Biochemist: The target is the sulfur carrier protein ThiS from Actinomycetes: MSEARTATIAITVNGEAVELPASTTVGALVRAYVNSEHPEGVAVAVGDDVVSRTDWDRALSNGDEVEILSAVQGG

The starting nanobody, numbered sequentially rather than by an antibody scheme, is: EVQLVESGGGLVQPGGSLTLSCAASGFTGDIAIMAWYRQAPGKKRELVAYIAISGNIYYMKSVKGRFTISRDNAKNSVYLQMNSLRAEDTAVYYCAAFNERREKLYWGQGTLVTVSS

Here is the predicted structure of the unmutated complex.
Amino acid sequence: MSEARTATIAITVNGEAVELPASTTVGALVRAYVNSEHPEGVAVAVGDDVVSRTDWDRALSNGDEVEILSAVQGG
Amino acid sequence: EVQLVESGGGLVQPGGSLTLSCAASGFTGDIAIMAWYRQAPGKKRELVAYIAISGNIYYMKSVKGRFTISRDNAKNSVYLQMNSLRAEDTAVYYCAAFNERREKLYWGQGTLVTVSS
């Protein structure tokens, strides 16, 4: 009911709306999306910018438009 | 220099078909993922489909069953067969290719598809 207990953000992933805890990182999103602890063959972009693997600790922000392209089959 | 060149766009009636092609040049090694995006006037760019060198394929919900993506790795080319076209499919279609080593998406110039009576 109330969101005061946890802050959330709303983003899109490949055009689909997704609600996540605040401070969710790019890497956490990718690992969940491809269902793998060590994703390979994955491109992730926020807006027009590919996020380098060294920057996957970056937190997502409300309103981010994320695109995930994966050689590994996800759900 | 990396280049992606799209072709095959045009004007088509609702229910019609088009095949888009994109040829990539200037890449070293294999292209991990090739993709089609589109951008309609006044709207944000959206991912339409991608095909990985592994064979993994994705389609956005509104085109699944109507569009087919394929690639020819020998030619570094990707294709989008678009069937049962609707007015909502009107957009500039962009080819994109992911270079995993550089961690960069490369983009073509776009090809216009207009679906109109």

Where do they meet?

Structural biologist: Along target strands and loops, where V42, A43, V50, L69 and A71 offer nonpolar surface beside exposed backbone. All three binder CDRs take part, while framework K44 and R45 form salt bridges with target E65 and D48. Every structure and binding effect here is computed rather than measured.

Biochemist: The first trial makes I33->R and K104->S in the binder. What happens?

Structural biologist: I33 in CDR1 rests against target L69 and S70; K104 in CDR3 grazes target V50. The pair is predicted to impair binding severely. No reliable pose emerges, possibly because arginine brings charge to a nonpolar contact.

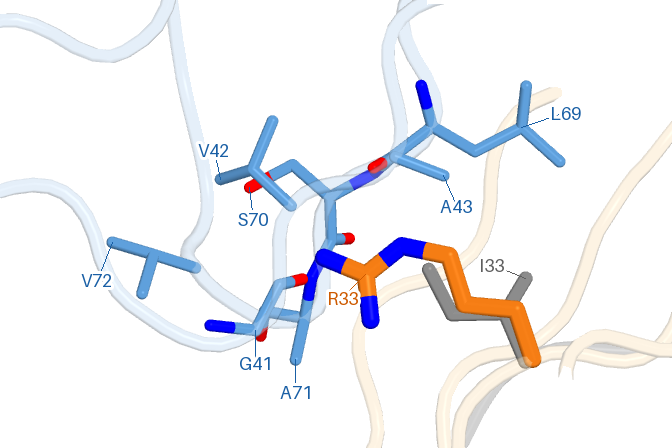
I33->R overlaid on the earlier pose near target L69 and S70, with the old side chain gray, the new orange and target residues blue. Only one of the repeated predictions is pictured each time, with dashes for its possible hydrogen bonds; some don't hold up in repeat predictions, and the text doesn't count them.

Biochemist: What about F98->L and E100->R in CDR3?

Structural biologist: F98 lies on target V42 and A43, and E100 hydrogen-bonds to the target's G41 backbone. These mutations are predicted to impair binding. The placement is uncertain, though leucine may cover less surface than the ring.

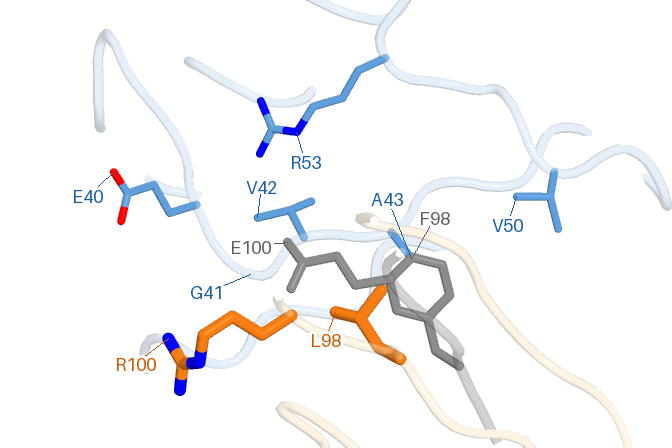
F98->L and E100->R near target G41, V42 and A43.

Biochemist: And S54->T with F98->Y?

Structural biologist: S54 in CDR2 touches target A71 and bonds to its backbone; F98 covers target V42 and A43. This trial is predicted to improve binding and becomes the current lead. T54 preserves serine's contacts, while Y98 retains target A43. The contacts don't explain the gain, and neither mutation can be credited alone.

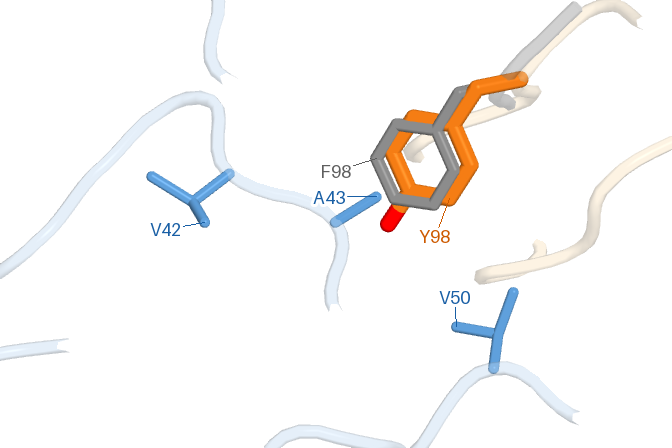
F98->Y beside target V42, A43 and V50.

Biochemist: From there, how do I53->N, Y98->F and E100->L fare?

Structural biologist: Binder I53 in CDR2 has no steady partner, Y98 touches target A43, and E100 bonds to target G41. Together they are predicted to impair binding. N53 skims target A71, F98 meets target A43 and L69, and L100 meets target G41 and A43. Perhaps that packing cannot repay losing the hydrogen bond and tyrosine's hydroxyl.

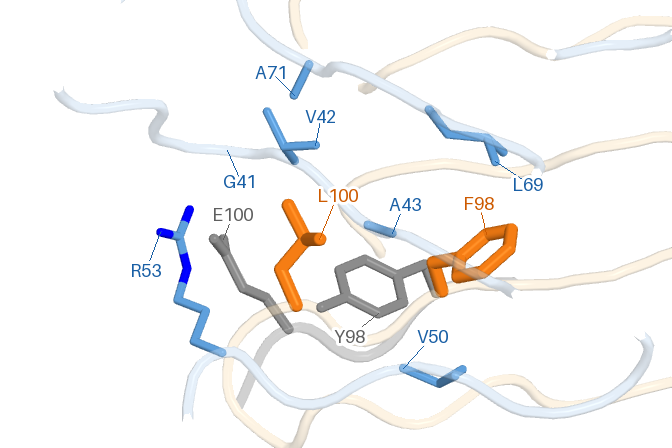
E100->L and Y98->F near target G41, A43 and L69.

Biochemist: Suppose CDR3 takes Y98->M, E103->Q and K104->W?

Structural biologist: Y98 sits on target A43, and K104 brushes target V50. E103 hydrogen-bonds to target S52 and the R53 backbone. The combination is predicted to impair binding greatly, leaving no dependable pose. Losing the ring or the charged acceptor could matter, as could tryptophan's bulk.

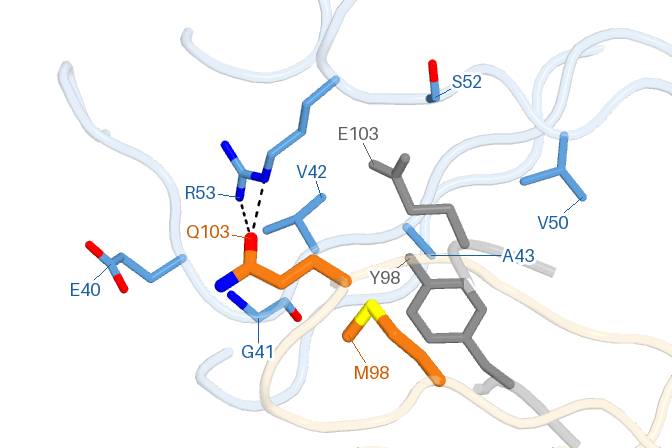
Y98->M and E103->Q near target A43, S52 and R53.

Biochemist: What of Y50->K, N56->H and L105->M?

Structural biologist: In CDR2, Y50 covers target L69 and S70, and N56 lies along target A71 to Q73. Both bond to the target's S70 backbone, N56 also to that of V72. L105 in CDR3 touches target V50. This set is predicted to impair binding sharply. No clear arrangement results, plausibly because those backbone bonds need precise geometry.

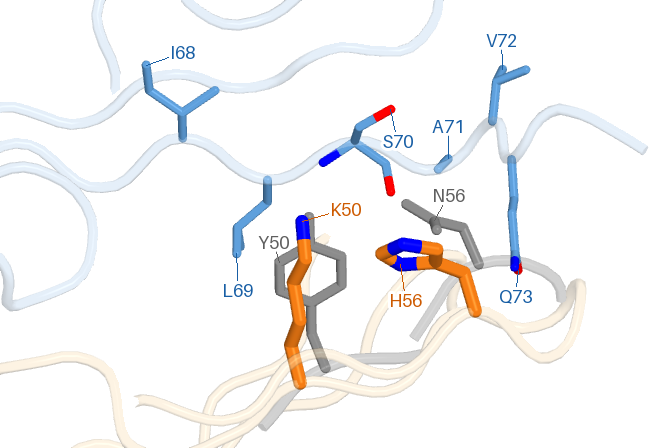
Y50->K and N56->H along target L69 to Q73.

Biochemist: And A52->K with E103->D?

Structural biologist: Binder A52 in CDR2 nestles against target A71, while E103 reaches target S52 and R53. The two are predicted to impair binding heavily, and the pose is unresolved. Lysine may be too large for its space, and aspartate too short for its partners.

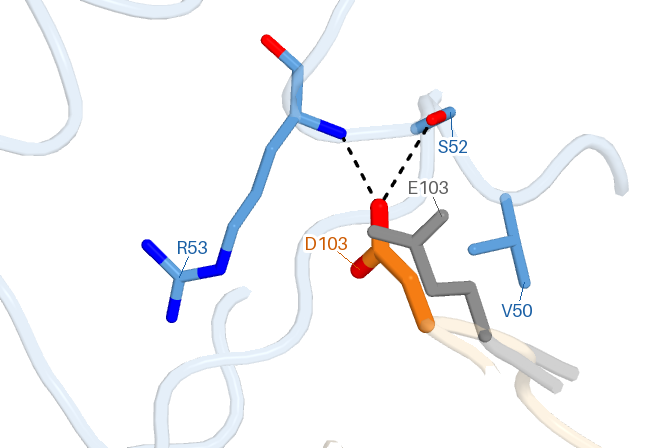
E103->D near target V50, S52 and R53.

Biochemist: How about I33->L and A52->L?

Structural biologist: I33 contacts target L69 and S70, and A52 contacts target A71. Although both stay nonpolar, the change is predicted to impair binding severely. Without a trustworthy pose, I can only suspect that shape matters here as well as hydrophobicity.

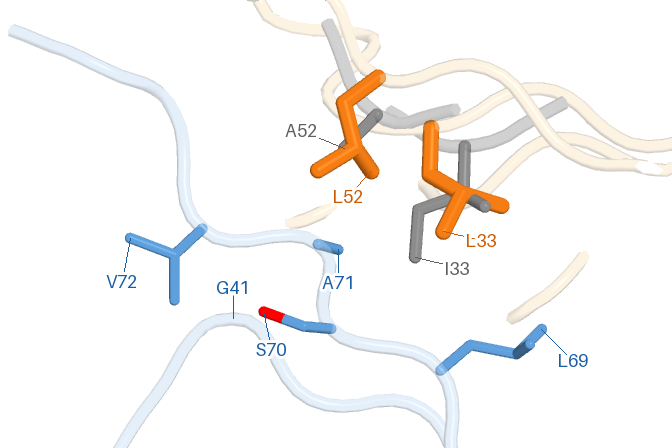
I33->L and A52->L beside target L69, S70 and A71.

Biochemist: What follows from G29->F, E100->F and R101->D?

Structural biologist: G29 in CDR1 and R101 in CDR3 lack steady contacts; E100 bonds to the target's G41 backbone. This trial is predicted to improve binding, so all three enter the current lead. F100 spreads over target G41, V42, A43 and A71, while F29 and D101 find no steady partner. Aromatic packing is the likeliest reason, though this trial doesn't isolate it.

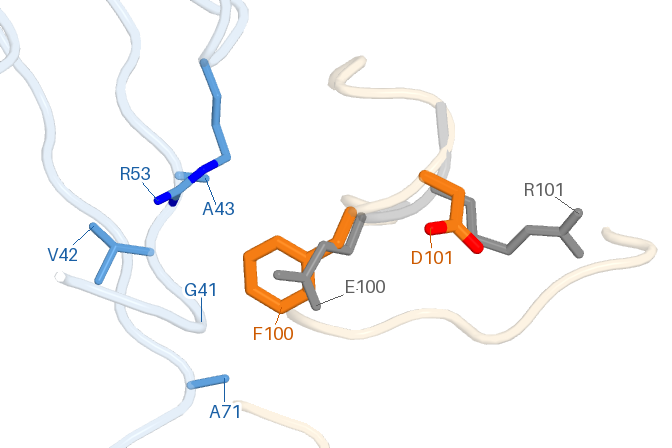
E100->F and R101->D with target G41, V42, A43 and A71.

Biochemist: Then Y50->N and F100->Y?

Structural biologist: Y50 covers target L69 and bonds to the S70 backbone; F100 occupies the patch just described. The pair is predicted to impair binding greatly, with no convincing placement. Asparagine probably cannot replace tyrosine's surface and reach, and a hydroxyl at binder position 100 may be awkward to bury.

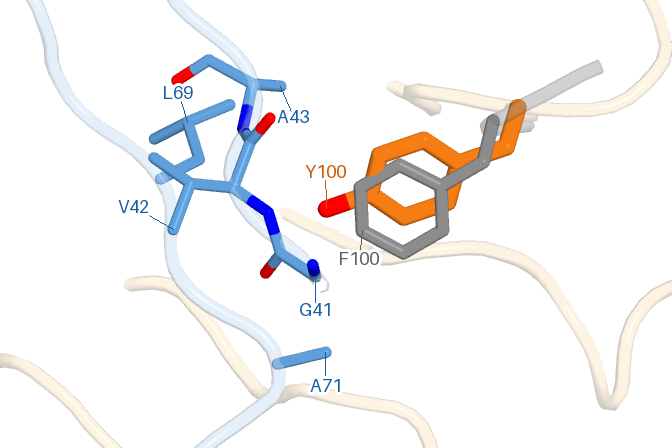
F100->Y overlaid on the earlier pose near target G41, V42 and A43.

Biochemist: What do Y50->K, Y58->R and Y98->S do?

Structural biologist: Y50 engages target L69 and S70, Y58 in CDR2 touches target N14 and bonds to its backbone, and Y98 now spans target A43 and V50. Replacing them is predicted to impair binding drastically. No pose is reliable, perhaps because so much aromatic packing disappears at once.

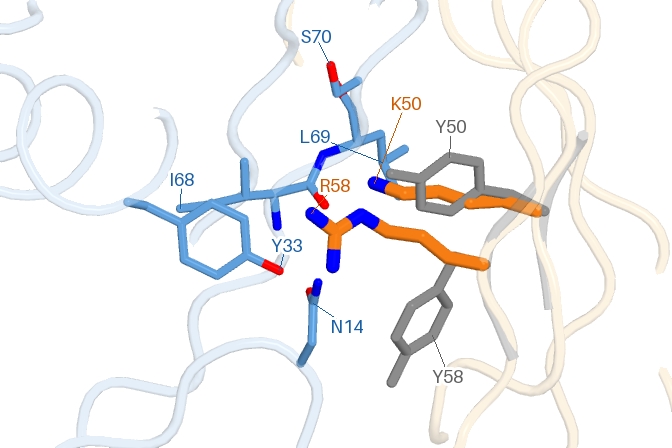
Y50->K and Y58->R overlaid on the earlier pose near target N14, L69 and S70.

Biochemist: And T54->N with N56->D?

Structural biologist: T54 bonds to the target backbone at A71, and N56 does so at S70 while touching target Q73. These are predicted to impair binding severely. The geometry is undetermined, but aspartate lacks the amide donor that a backbone carbonyl would need.

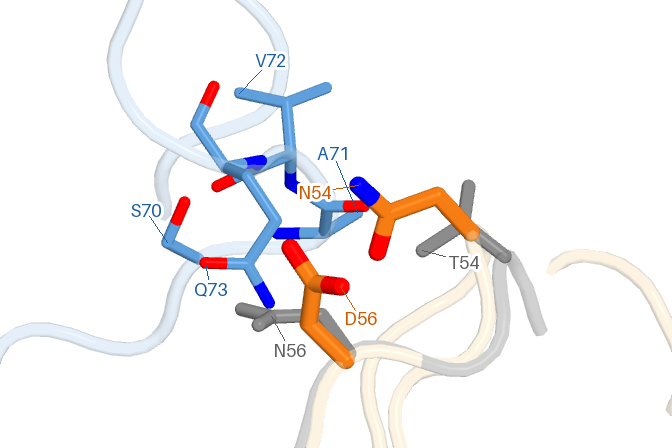
N56->D and T54->N overlaid on the earlier pose along target S70 to Q73.

Biochemist: How do Y98->W and F100->E compare?

Structural biologist: Y98 lies on target A43 and V50, and F100 on target G41 to A43 and A71. This trial is predicted to impair binding. W98 meets target V42 and A43, E100 bonds to target G41 and forms a salt bridge with target R53, and L105 leaves target V50. The polar gains apparently don't offset the lost packing.

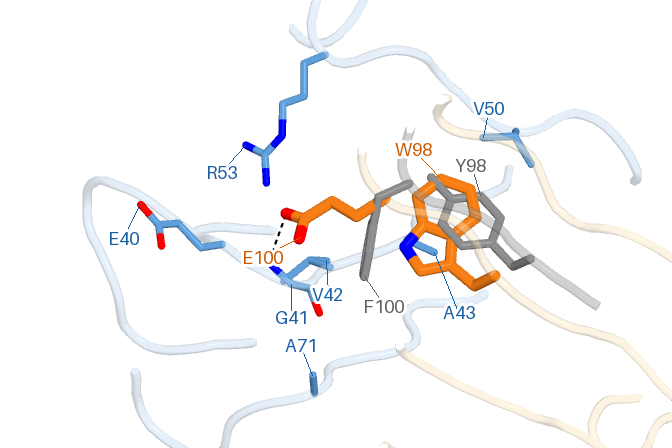
F100->E and Y98->W near target G41, A43 and R53.

Biochemist: What about N56->M and E103->I?

Structural biologist: N56 hydrogen-bonds to target S70, and E103 to target S52 and R53. The mutations are predicted to impair binding sharply. No settled pose appears, conceivably because neither new side chain can supply those bonds.

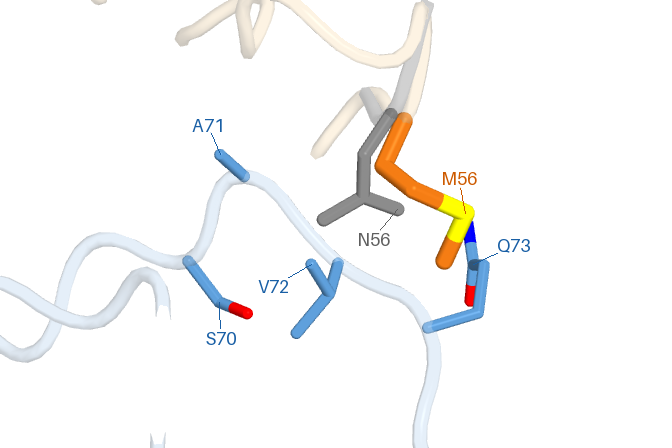
N56->M overlaid on the earlier pose near target S70 and Q73.

Biochemist: And I31->D with I53->H?

Structural biologist: Neither I31 in CDR1 nor I53 in CDR2 steadily touches the target. The pair is predicted to improve binding and joins the current lead. D31 has no steady contact and H53 only grazes target A71, while F100 loses target A71 and L105 loses target V50. These contacts leave the gain unexplained.

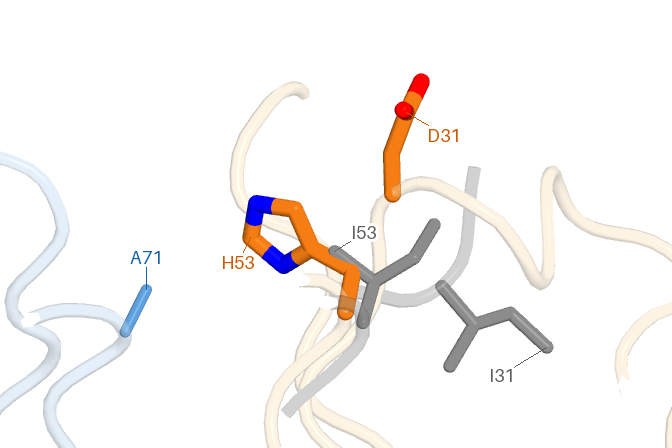
I53->H and I31->D with target A71.

Biochemist: What if F29->G and T54->S restore the starting residues?

Structural biologist: F29 has no steady partner; T54 rests on target A71 and bonds to its backbone. Reverting them is predicted to impair binding. S54 merely brushes target A71. Threonine's methyl may help position its hydroxyl, or glycine may loosen CDR1.

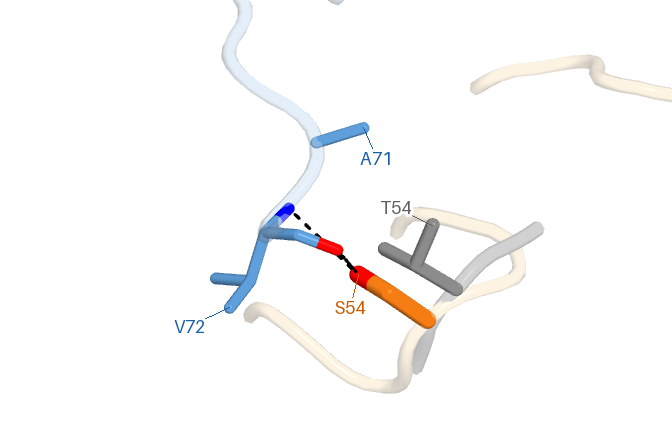
T54->S beside target A71 and V72.

Biochemist: How does H53->T with F100->E turn out?

Structural biologist: H53 skims target A71, and F100 covers target G41 and V42. This is predicted to impair binding greatly. T53 has no steady contact, E100 again pairs with target G41 and R53, and L105 replaces Y98 on target V50. It suggests once more that the ring is worth more than the salt bridge, though T53 may contribute.

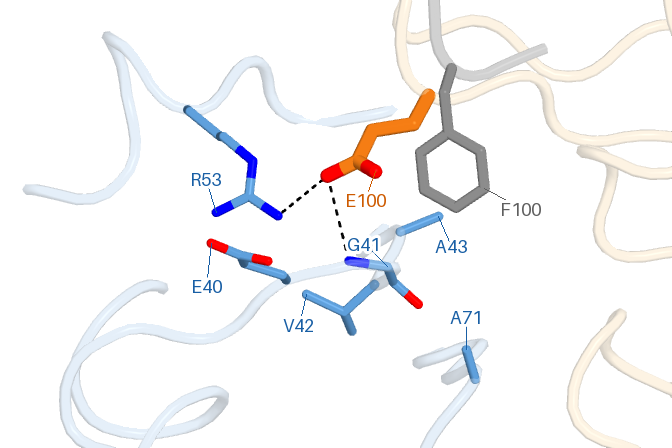
F100->E near target G41, V42 and R53.

Biochemist: And A52->S, N56->D and F100->L?

Structural biologist: A52 touches target A71, N56 engages target S70, A71 and Q73, and F100 covers target G41 and V42. The set is predicted to impair binding heavily. Binder S52 and D56 still touch target A71, but D56 lacks asparagine's other contacts, L100 has no steady partner, and T54 stops packing against target A71. Weakening both loops probably explains it.

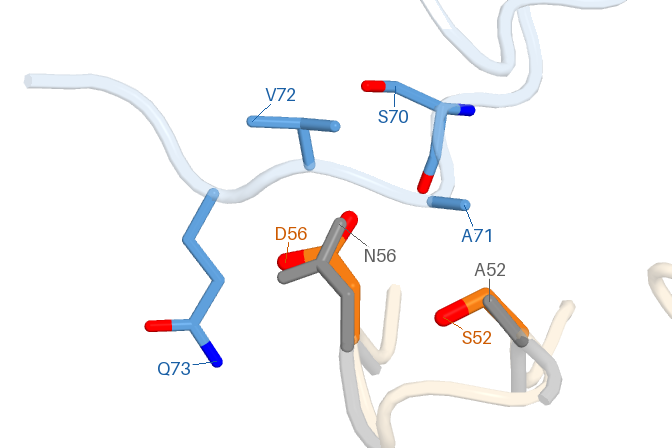
N56->D and A52->S along target S70 to Q73.

Biochemist: What about F100->H and D101->L?

Structural biologist: F100 sits against target G41 and V42, while D101 has no steady contact. Together they are predicted to impair binding severely. Neither new residue holds the target; I33 gains target A71, and L105 takes target V50 over from Y98. Histidine may be too small and polar for this patch.

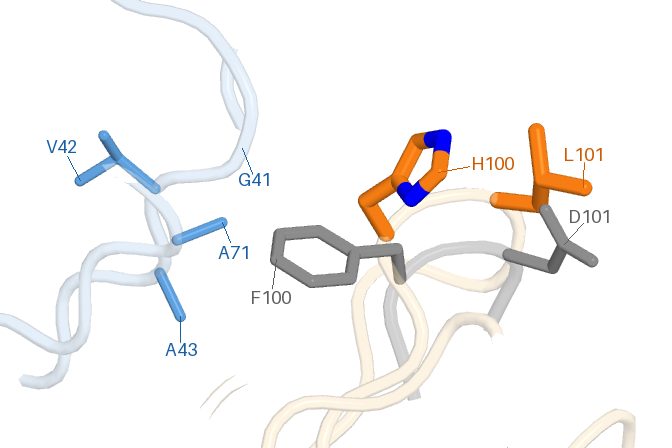
F100->H and D101->L with target G41, V42 and A43.

Biochemist: Which design comes out best overall?

Structural biologist: The one carrying G29->F, I31->D, I53->H, S54->T, F98->Y, E100->F and R101->D: EVQLVESGGGLVQPGGSLTLSCAASGFTFDDAIMAWYRQAPGKKRELVAYIAHTGNIYYMKSVKGRFTISRDNAKNSVYLQMNSLRAEDTAVYYCAAYNFDREKLYWGQGTLVTVSS

It is predicted to improve binding greatly over the start, with moderate confidence in the modelled interface.

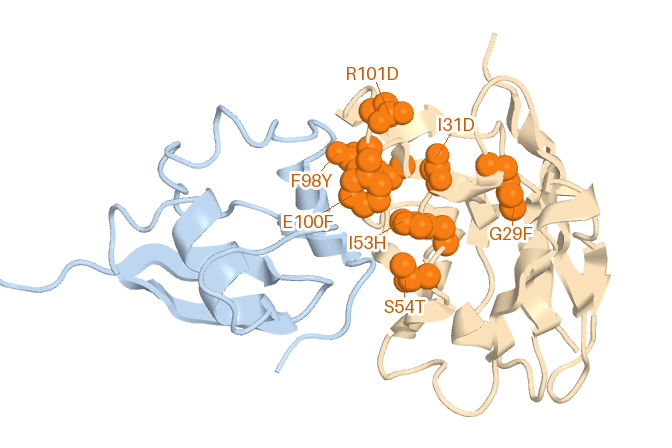
The whole final complex, with the target pale blue, the binder pale orange and side chains that differ from the start as orange spheres.

Biochemist: So what does this target want from a binder?

Structural biologist: The predictions favor aromatic packing flanked by well-placed hydrogen bonds. In CDR3, that means Y98 on target A43 and V50, F100 on target G41 and V42, and E103 reaching target S52 and R53. Along target L69 to Q73, they favor branched I33, aromatic Y50 and small A52, with Y50, T54 and N56 bonding to backbone. Binder Y58 holds target N14, while framework Y37, K44 and R45 meet acidic target E67, E65 and D48.

They disfavor bulk at binder position 52, positive charge at 33 or 50, losing the amide at 56 or the glutamate at 103, and giving up the ring at 98 or the phenylalanine at 100. Because the mutations always come in groups, each preference remains an inference.